User: What surface does this minibinder cover on its target, a sigma-70 family RNA polymerase sigma factor?

Target: MTYNRVKTIKKVSDFFGDPNAINTPSDFKDLLDLAHITNVDSLYHSPVISDMPTNRSIENRMEESTINHLFGGQPAKDELATIGIALHNMEYRFGHIIYLRHFKFMSIEDIAETVDYSSSNVRKLLDTAYYKFALWTEEYLKLTVSVAVE

Starting binder: MKKHTYLPPFTLNVGDSTVTLFFDDDGNPKFKMESDNEFEAYKLFLEAAAILHEKLRKAKSKEKKKEIKDALDALVNAFLEWDEEYEKKLQ

The two are predicted to dock like this:
Amino acid sequence: MTYNRVKTIKKVSDFFGDPNAINTPSDFKDLLDLAHITNVDSLYHSPVISDMPTNRSIENRMEESTINHLFGGQPAKDELATIGIALHNMEYRFGHIIYLRHFKFMSIEDIAETVDYSSSNVRKLLDTAYYKFALWTEEYLKLTVSVAVE
Amino acid sequence: MKKHTYLPPFTLNVGDSTVTLFFDDDGNPKFKMESDNEFEAYKLFLEAAAILHEKLRKAKSKEKKKEIKDALDALVNAFLEWDEEYEKKLQ
């Protein structure tokens, strides 16, 4: 399967929304509202999400059956669980940067200081992390944009 | 331009994949990543980063800290360049 990297990154970025534009809606922010989550950082660290390995190896894809029933089939909570588990189990630096950006609401500059990279490289790394996130969650979130089949 | 470096050059390998820290003529740290396997490349990236973060945590001089931070930034550049080239090969 061949994906359009630029459009996929944009679709993931739009999905999460701009954390610094608190009044601008996004699908991620809507999920938080539907699930009645007021502290997204506490959700990310909950034992159901933080202690759930998708695989005891370092595979780059989530197994579909792992997520479907974590919260009794409550769609918004199950989708939020998918996101959190993906971030915990993705390649660490990629999942960690998305977490800092969208769960801790950090600016690119604050992230750069935290991870000891330049702001320019944090922006590039975040874009790559978005792309890998789309691939990791493809079976659940459908954030990829295909090139050839359509 | 100073050519003094605090970090020893090194090479890590996983399978047939490698990542190498070296320094250019001006003393700037650089990384070269060679891999045909996305999984191995990513593991090398994480392992090299872990080594440099540990050295950064222990470093006491501002000059040594700056060199390690520059090395971390070079590592990210090398991995991102590798990832971009790898994605082109998947077409």

Advisor: Two binder helices cover a mostly helical surface, including the target's Glu91 to Phe94 stretch and residues from Asp116 to Lys132. It mixes aromatic rings and other nonpolar side chains with charged and polar groups. All structures and binding effects here come from a computer model's assessment of the interface, not from measurement.

User: What does changing binder Glu87 to Val do?

Advisor: Glu87, on the second helix, forms a salt bridge with target Lys132. The variant underperforms the starting design in silico and has no reliable bound position. Valine cannot pair with a charge, which probably explains the loss. The start remains the incumbent, meaning the best design so far.

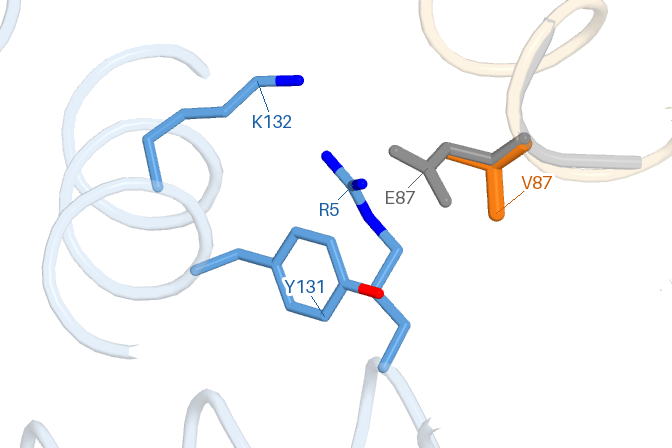
Binder Glu87 to Val near target Lys132, with the old side chain gray, the new one orange and target residues blue. Each close-up shows one of several predicted models, with close polar atoms joined by dashes; a bond that most other predictions lack is treated as absent in the text.

User: And Val76 to Asn?

Advisor: This second-helix valine rests against target Tyr117 and Asn121. The change is predicted to be harmless but brings no gain, so the incumbent stays. Asparagine keeps both contacts and hydrogen bonds to Asn121, while the binder shifts and its Asp83 loses a salt bridge to target Arg5. Gains and losses may cancel.

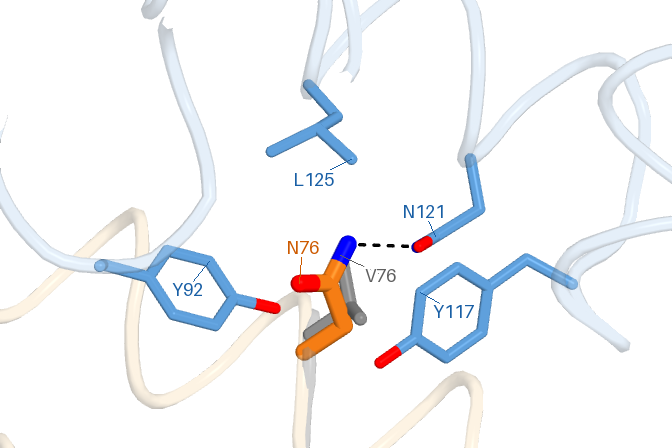
Binder Val76 to Asn beside target Tyr117 and Asn121.

User: What about His4 to Asn with Phe79 to Ser?

Advisor: His4 is in a loop with no lasting target contact, and Phe79, on the second helix, leans on target Phe94. This variant greatly outperforms the incumbent in silico and replaces it. Ser79 hydrogen bonds to target Arg93, and the binder shifts, bringing its Leu80 against Phe94 while its Asp83 parts from target Arg5. Removing the bulky ring may let the helix settle better, although Asn4, which also lacks a steady partner, could contribute.

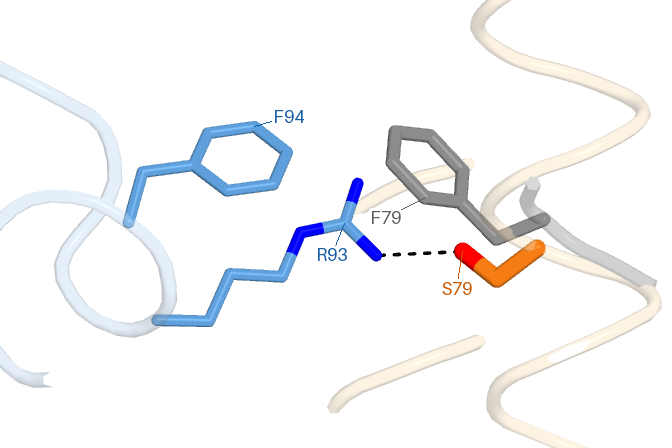
Binder Phe79 to Ser beside target Arg93 and Phe94.

User: How does Tyr42 to Glu fare?

Advisor: Tyr42, on the first helix, touches target Glu91 and Arg93 and hydrogen bonds to the Tyr92 backbone. The change is predicted to be helpful and is carried forward. Glu42 bonds to the backbone of both Tyr92 and Arg93 and forms a salt bridge with Arg93, while binder Leu46 now meets Tyr92. A carboxylate likely suits this spot because it can engage both backbone amides and a positive side chain.

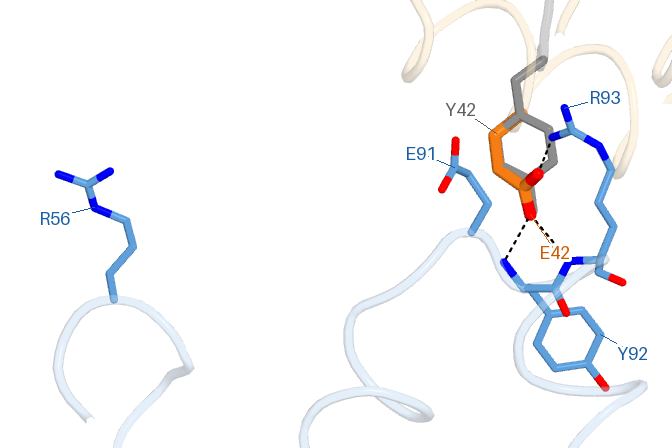
Binder Tyr42 to Glu with target Glu91, Tyr92 and Arg93.

User: What happens with Glu42 to Phe and Asp73 to Asn?

Advisor: Glu42 makes those bonds to Tyr92 and Arg93, and Asp73, on the second helix, hydrogen bonds to target Ser118 and Asn121. The pair is predicted to be very harmful and is dropped. No dependable complex emerges. Losing the acid beside Arg93 is a plausible cause, but the two changes cannot be separated.

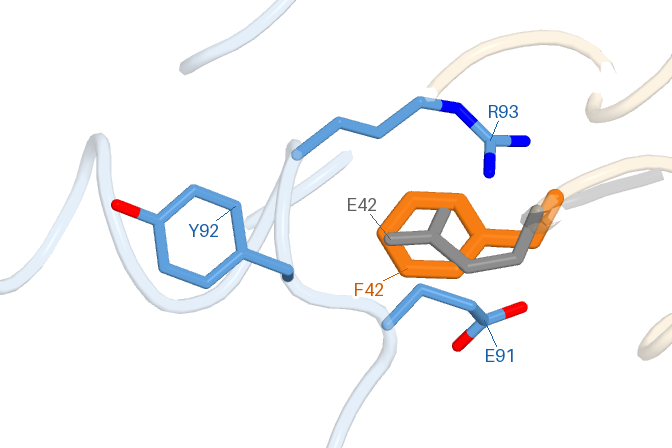
Binder Glu42 to Phe near target Tyr92 and Arg93.

User: And Glu38 to Gln, Asp73 to Ile, Glu87 to Asp and Gln91 to Arg?

Advisor: Binder Glu38, on the first helix, grazes target Glu91, and the binder's terminal Gln91 grazes target Thr2. Asp73 bonds to target Ser118 and Asn121, and Glu87 pairs with target Lys132. The variant heavily underperforms in silico and is discarded. Its placement is uncertain. Isoleucine's side chain cannot hydrogen bond and aspartate shortens the reach toward Lys132, so either could contribute.

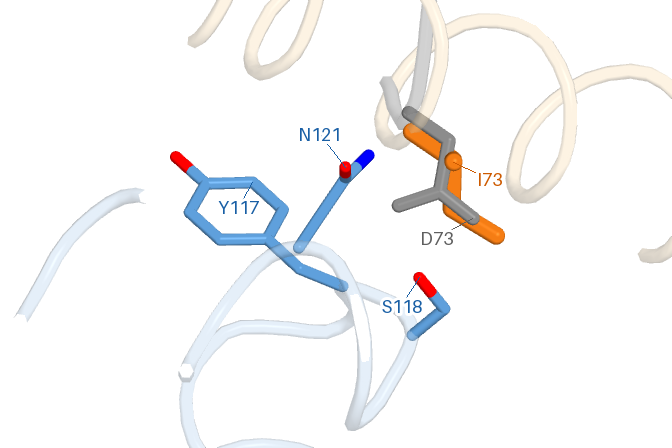
Binder Asp73 to Ile near target Ser118 and Asn121.

User: What does Phe45 to Tyr do?

Advisor: Phe45, on the first helix, lies against target Arg93. Adding the hydroxyl is predicted to be very harmful, so phenylalanine stays. Tyr45 keeps that contact and hydrogen bonds to target Tyr117, but binder Glu42 loses its salt bridge and backbone bond to Arg93, along with its packing against target Tyr92. The new bond seems to come at the expense of a more valuable network.

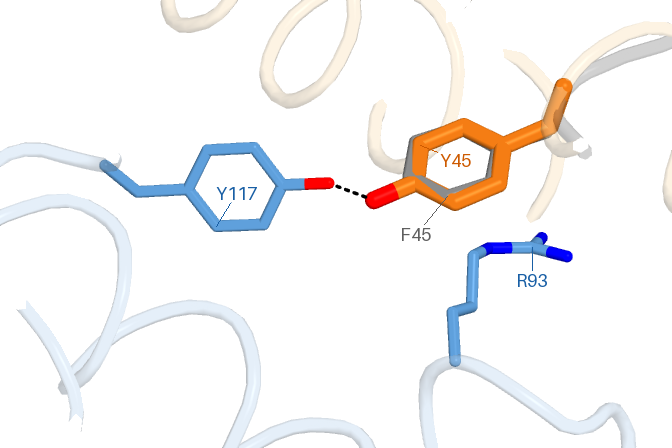
Binder Phe45 to Tyr with target Arg93 and Tyr117.

User: How about Glu38 to Arg, Phe45 to Glu, Leu72 to Tyr and Asp73 to Gln?

Advisor: Glu38 brushes target Glu91, Phe45 meets target Arg93, and second-helix Leu72 and Asp73 touch target Tyr117, with Asp73 also making its hydrogen bonds. In silico the set underperforms by a wide margin and is rejected. With no trustworthy arrangement to inspect, lost ring packing and crowding near Tyr117 are only possibilities.

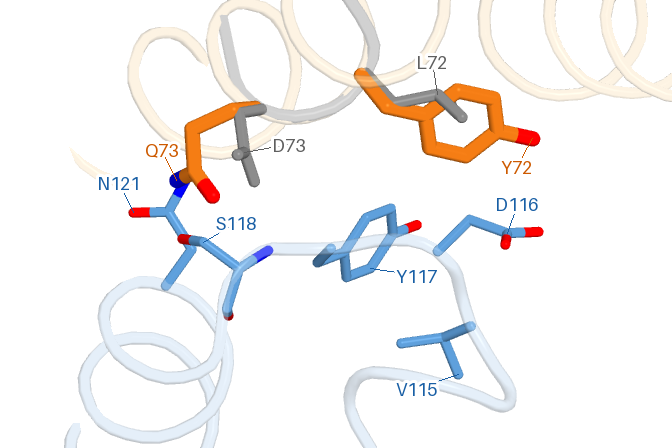
Binder Asp73 to Gln and Leu72 to Tyr near target Tyr117, Ser118 and Asn121.

User: And Leu46 to Val with Leu72 to Met?

Advisor: Leu46, on the first helix, contacts target Tyr92, and Leu72 contacts target Tyr117. Together the changes are predicted to be very harmful, and neither is kept. Val46 scarcely reaches Tyr92, while Met72 touches target Asp116 as well as Tyr117. Looser packing on Tyr92 may be responsible, though the longer, more flexible methionine could also cost something.

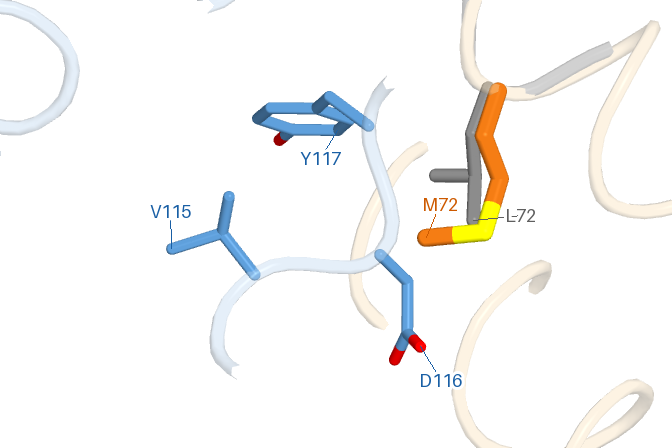
Binder Leu72 to Met beside target Asp116 and Tyr117.

User: What of Asn28 to Lys, Lys32 to Ile, Glu42 to Asp and Leu72 to Val?

Advisor: The first two sit on a strand without steady target contacts. Glu42 engages target Glu91, Tyr92 and Arg93, and Leu72 touches target Tyr117. The variant outperforms in silico and becomes the incumbent. Asp42 and Val72 preserve those contacts, and binder Glu38, Phe39 and Phe45 gain packing on target Glu91, Trp136 and Tyr117, respectively. Binder Asp73 gives up its bonds to target Ser118, and binder Leu56 leaves target Asp116. Shorter side chains may let the first helix sit closer, but no single change can take the credit.

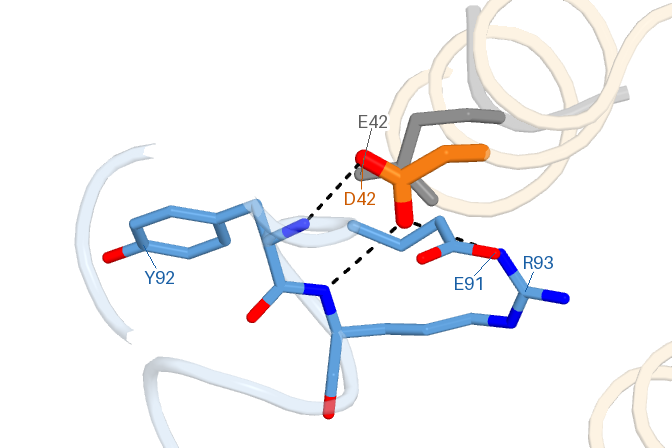
Binder Glu42 to Asp with target Glu91, Tyr92 and Arg93.

User: How do Glu38 to Ala, Ala41 to Glu, Asp42 to Glu and Glu87 to Ile fare?

Advisor: Glu38 and Glu87 now each form salt bridges with target Arg61 and Lys132. Ala41 skims target Arg93, which Asp42 pairs with. The combination is predicted to be very harmful and is set aside. Glu41 takes over the Arg93 bridge, Ala38 hardly touches the target, and Ile87 rests on target Tyr131. Removing two acids from the basic patch is a likely contributor.

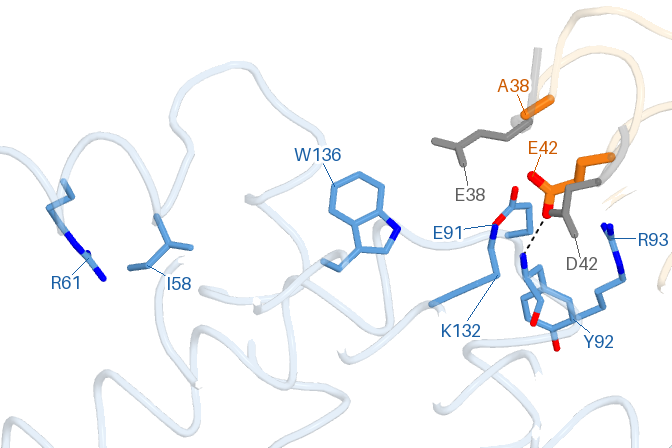
Binder Asp42 to Glu and Glu38 to Ala with target Arg61, Arg93 and Lys132.

User: What about Glu84 to Asp?

Advisor: Glu84, on the second helix, lies against target Arg5. The variant matches the incumbent in silico and is not adopted. Asp84 forms a salt bridge with Arg5, which may add little if water competes for these charges.

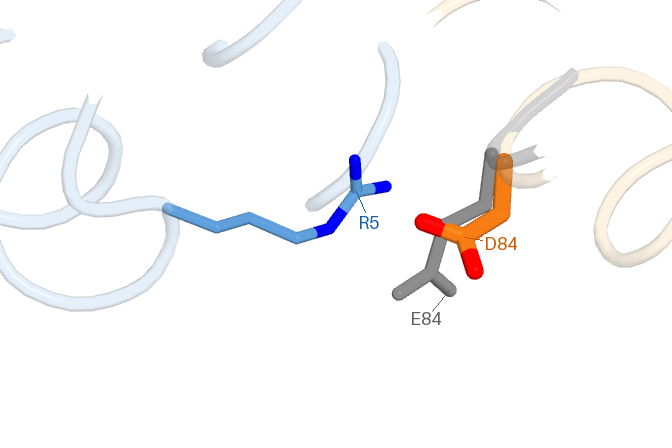
Binder Glu84 to Asp beside target Arg5.

User: And Asn77 to Gln?

Advisor: Asn77, on the same helix, hydrogen bonds to target Lys124. Lengthening it is predicted to be harmless, without displacing the incumbent. Gln77 only brushes Lys124, suggesting that the bond contributes little.

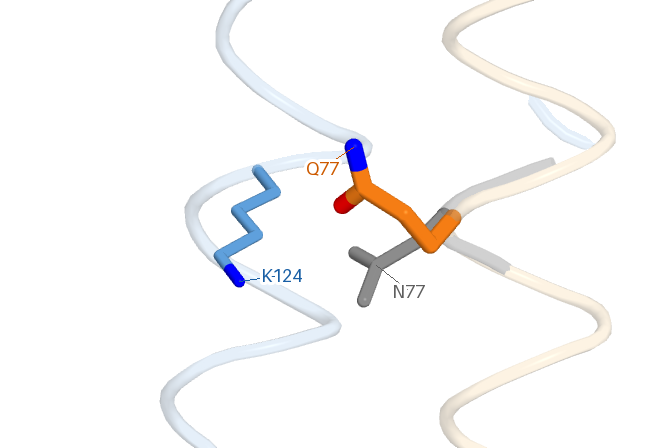
Binder Asn77 to Gln beside target Lys124.

User: What does Phe39 to Tyr do?

Advisor: Phe39, on the first helix, sits against target Arg56 and Trp136. The two designs perform about equally in silico, so phenylalanine remains. Tyr39 retains only the Arg56 contact, so a ring against that arginine may be enough.

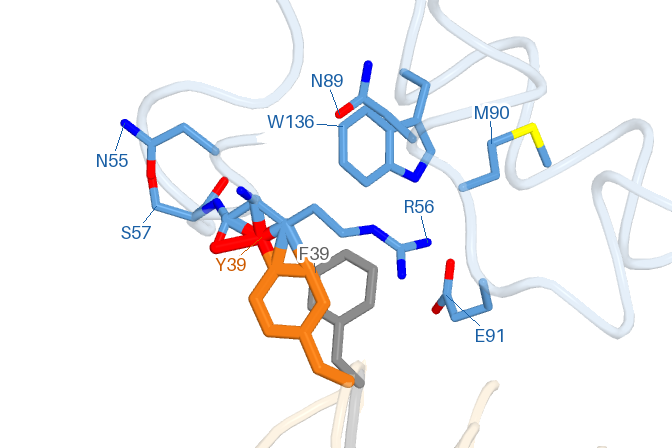
Binder Phe39 to Tyr near target Arg56 and Trp136.

User: How about Ala41 to Leu, Asn77 to Asp, Leu80 to Lys and Asp83 to Glu?

Advisor: Ala41 skims target Arg93 and Asn77 bonds to target Lys124. Leu80 nestles among target Phe94, Lys124, Leu125 and Thr128, while Asp83 touches Phe94 and pairs with target Lys132. The variant severely underperforms in silico and is dropped. It cannot be placed reliably. Putting a charge into Leu80's largely nonpolar seat is a reasonable suspect, though not an isolated one.

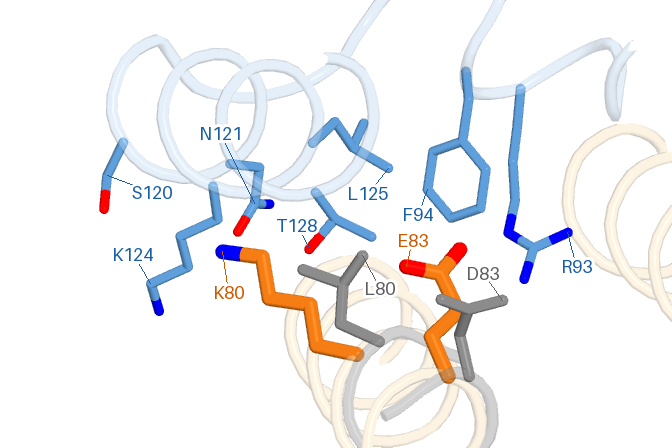
Binder Asp83 to Glu and Leu80 to Lys near target Phe94, Lys124 and Leu125.

User: And Phe39 to Glu?

Advisor: The incumbent's ring contacts target Arg56 and Trp136. This change is predicted to be very harmful and is not kept. Glu39 finds no stable partner, even with Arg56 nearby, and the second helix loses some packing too. Since tyrosine is tolerated, the position appears to need a broad packing surface more than an opposite charge.

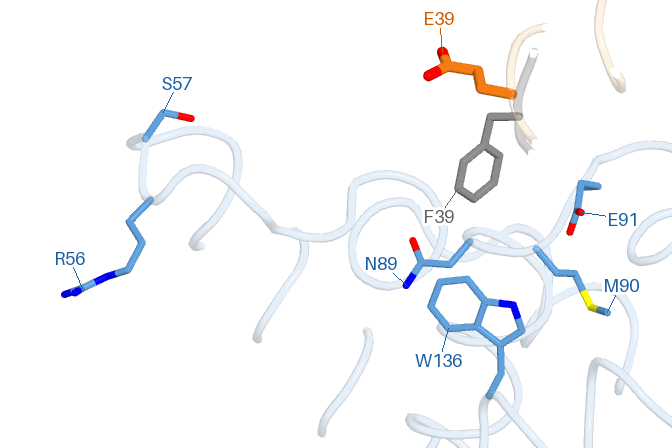
Binder Phe39 to Glu near target Arg56, Glu91 and Trp136.

User: What happens with Glu87 to Tyr?

Advisor: Glu87 pairs with target Arg61 and Lys132 and touches target Leu135. The variant underperforms in silico, leaving the incumbent in place. Tyr87 contacts target Ile58 and hydrogen bonds to Lys132, but this apparently cannot replace the salt bridges, in line with the valine result.

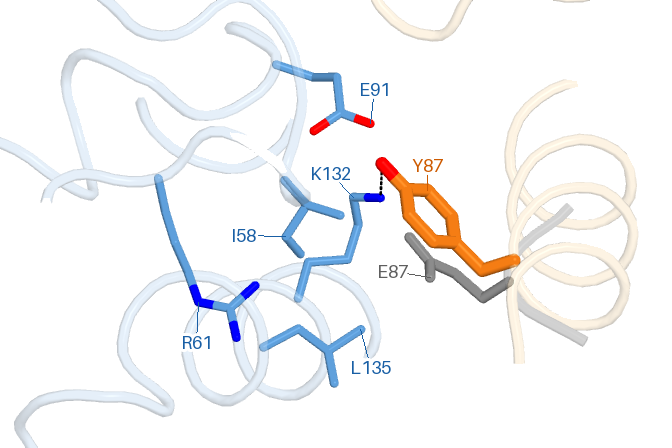
Binder Glu87 to Tyr with target Ile58, Arg61 and Lys132.

User: What of Phe39 to Tyr, Asp42 to Leu, Ser79 to Asn and Gln91 to Asp?

Advisor: Phe39 meets target Arg56 and Trp136, Asp42 and Ser79 both bond to target Arg93, and Gln91 lightly touches the target's amino terminus and Tyr131. The set is predicted to be very harmful and is rejected. No convincing bound arrangement appears. Tyr39 alone is tolerated, so suspicion falls on the others, especially the loss of the acid facing Arg93.

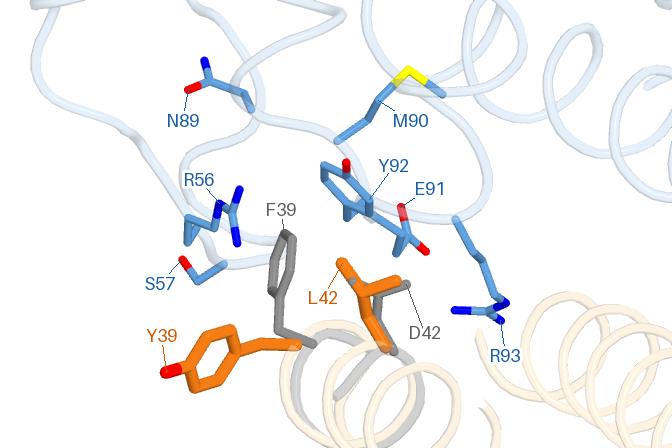
Binder Phe39 to Tyr and Asp42 to Leu near target Arg56, Tyr92 and Arg93.

User: Which design comes out best?

Advisor: The best carries His4 to Asn, Asn28 to Lys, Lys32 to Ile, Tyr42 to Asp, Leu72 to Val and Phe79 to Ser. It far outperforms the start in silico, with a confidently predicted interface.

Its sequence is: MKKNTYLPPFTLNVGDSTVTLFFDDDGKPKFIMESDNEFEADKLFLEAAAILHEKLRKAKSKEKKKEIKDAVDALVNASLEWDEEYEKKLQ

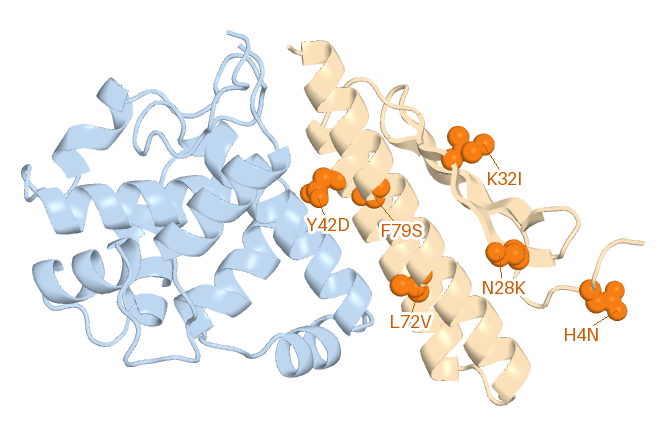
The whole final complex, with the target pale blue, the binder pale orange and side chains that differ from the start as orange spheres.

User: So what does this target want from a binder?

Advisor: The predictions favor an acid at binder position 42, engaging target Arg93 and the neighbouring backbone, with a small polar residue at 79 also reaching Arg93. They favor glutamate at 87 facing target Arg61 and Lys132, probably supported by binder Glu38.

Around these, they favor nonpolar packing: an aromatic ring at binder position 39 against target Arg56, and phenylalanine at 45 against target Arg93 and Tyr117. Binder Leu46, Val72 and Leu80, along with Asp73 bonding to target Asn121, also look worth keeping, though that evidence comes from combined changes. Binder positions 76, 77 and 84 tolerate the similarly sized replacements tried.

The predictions argue against glutamate at 39, tyrosine at 45 and uncharged residues at 87 or, less certainly, 42. An added hydrogen bond or salt bridge need not improve modelled binding, particularly when it disturbs the network around target Arg93.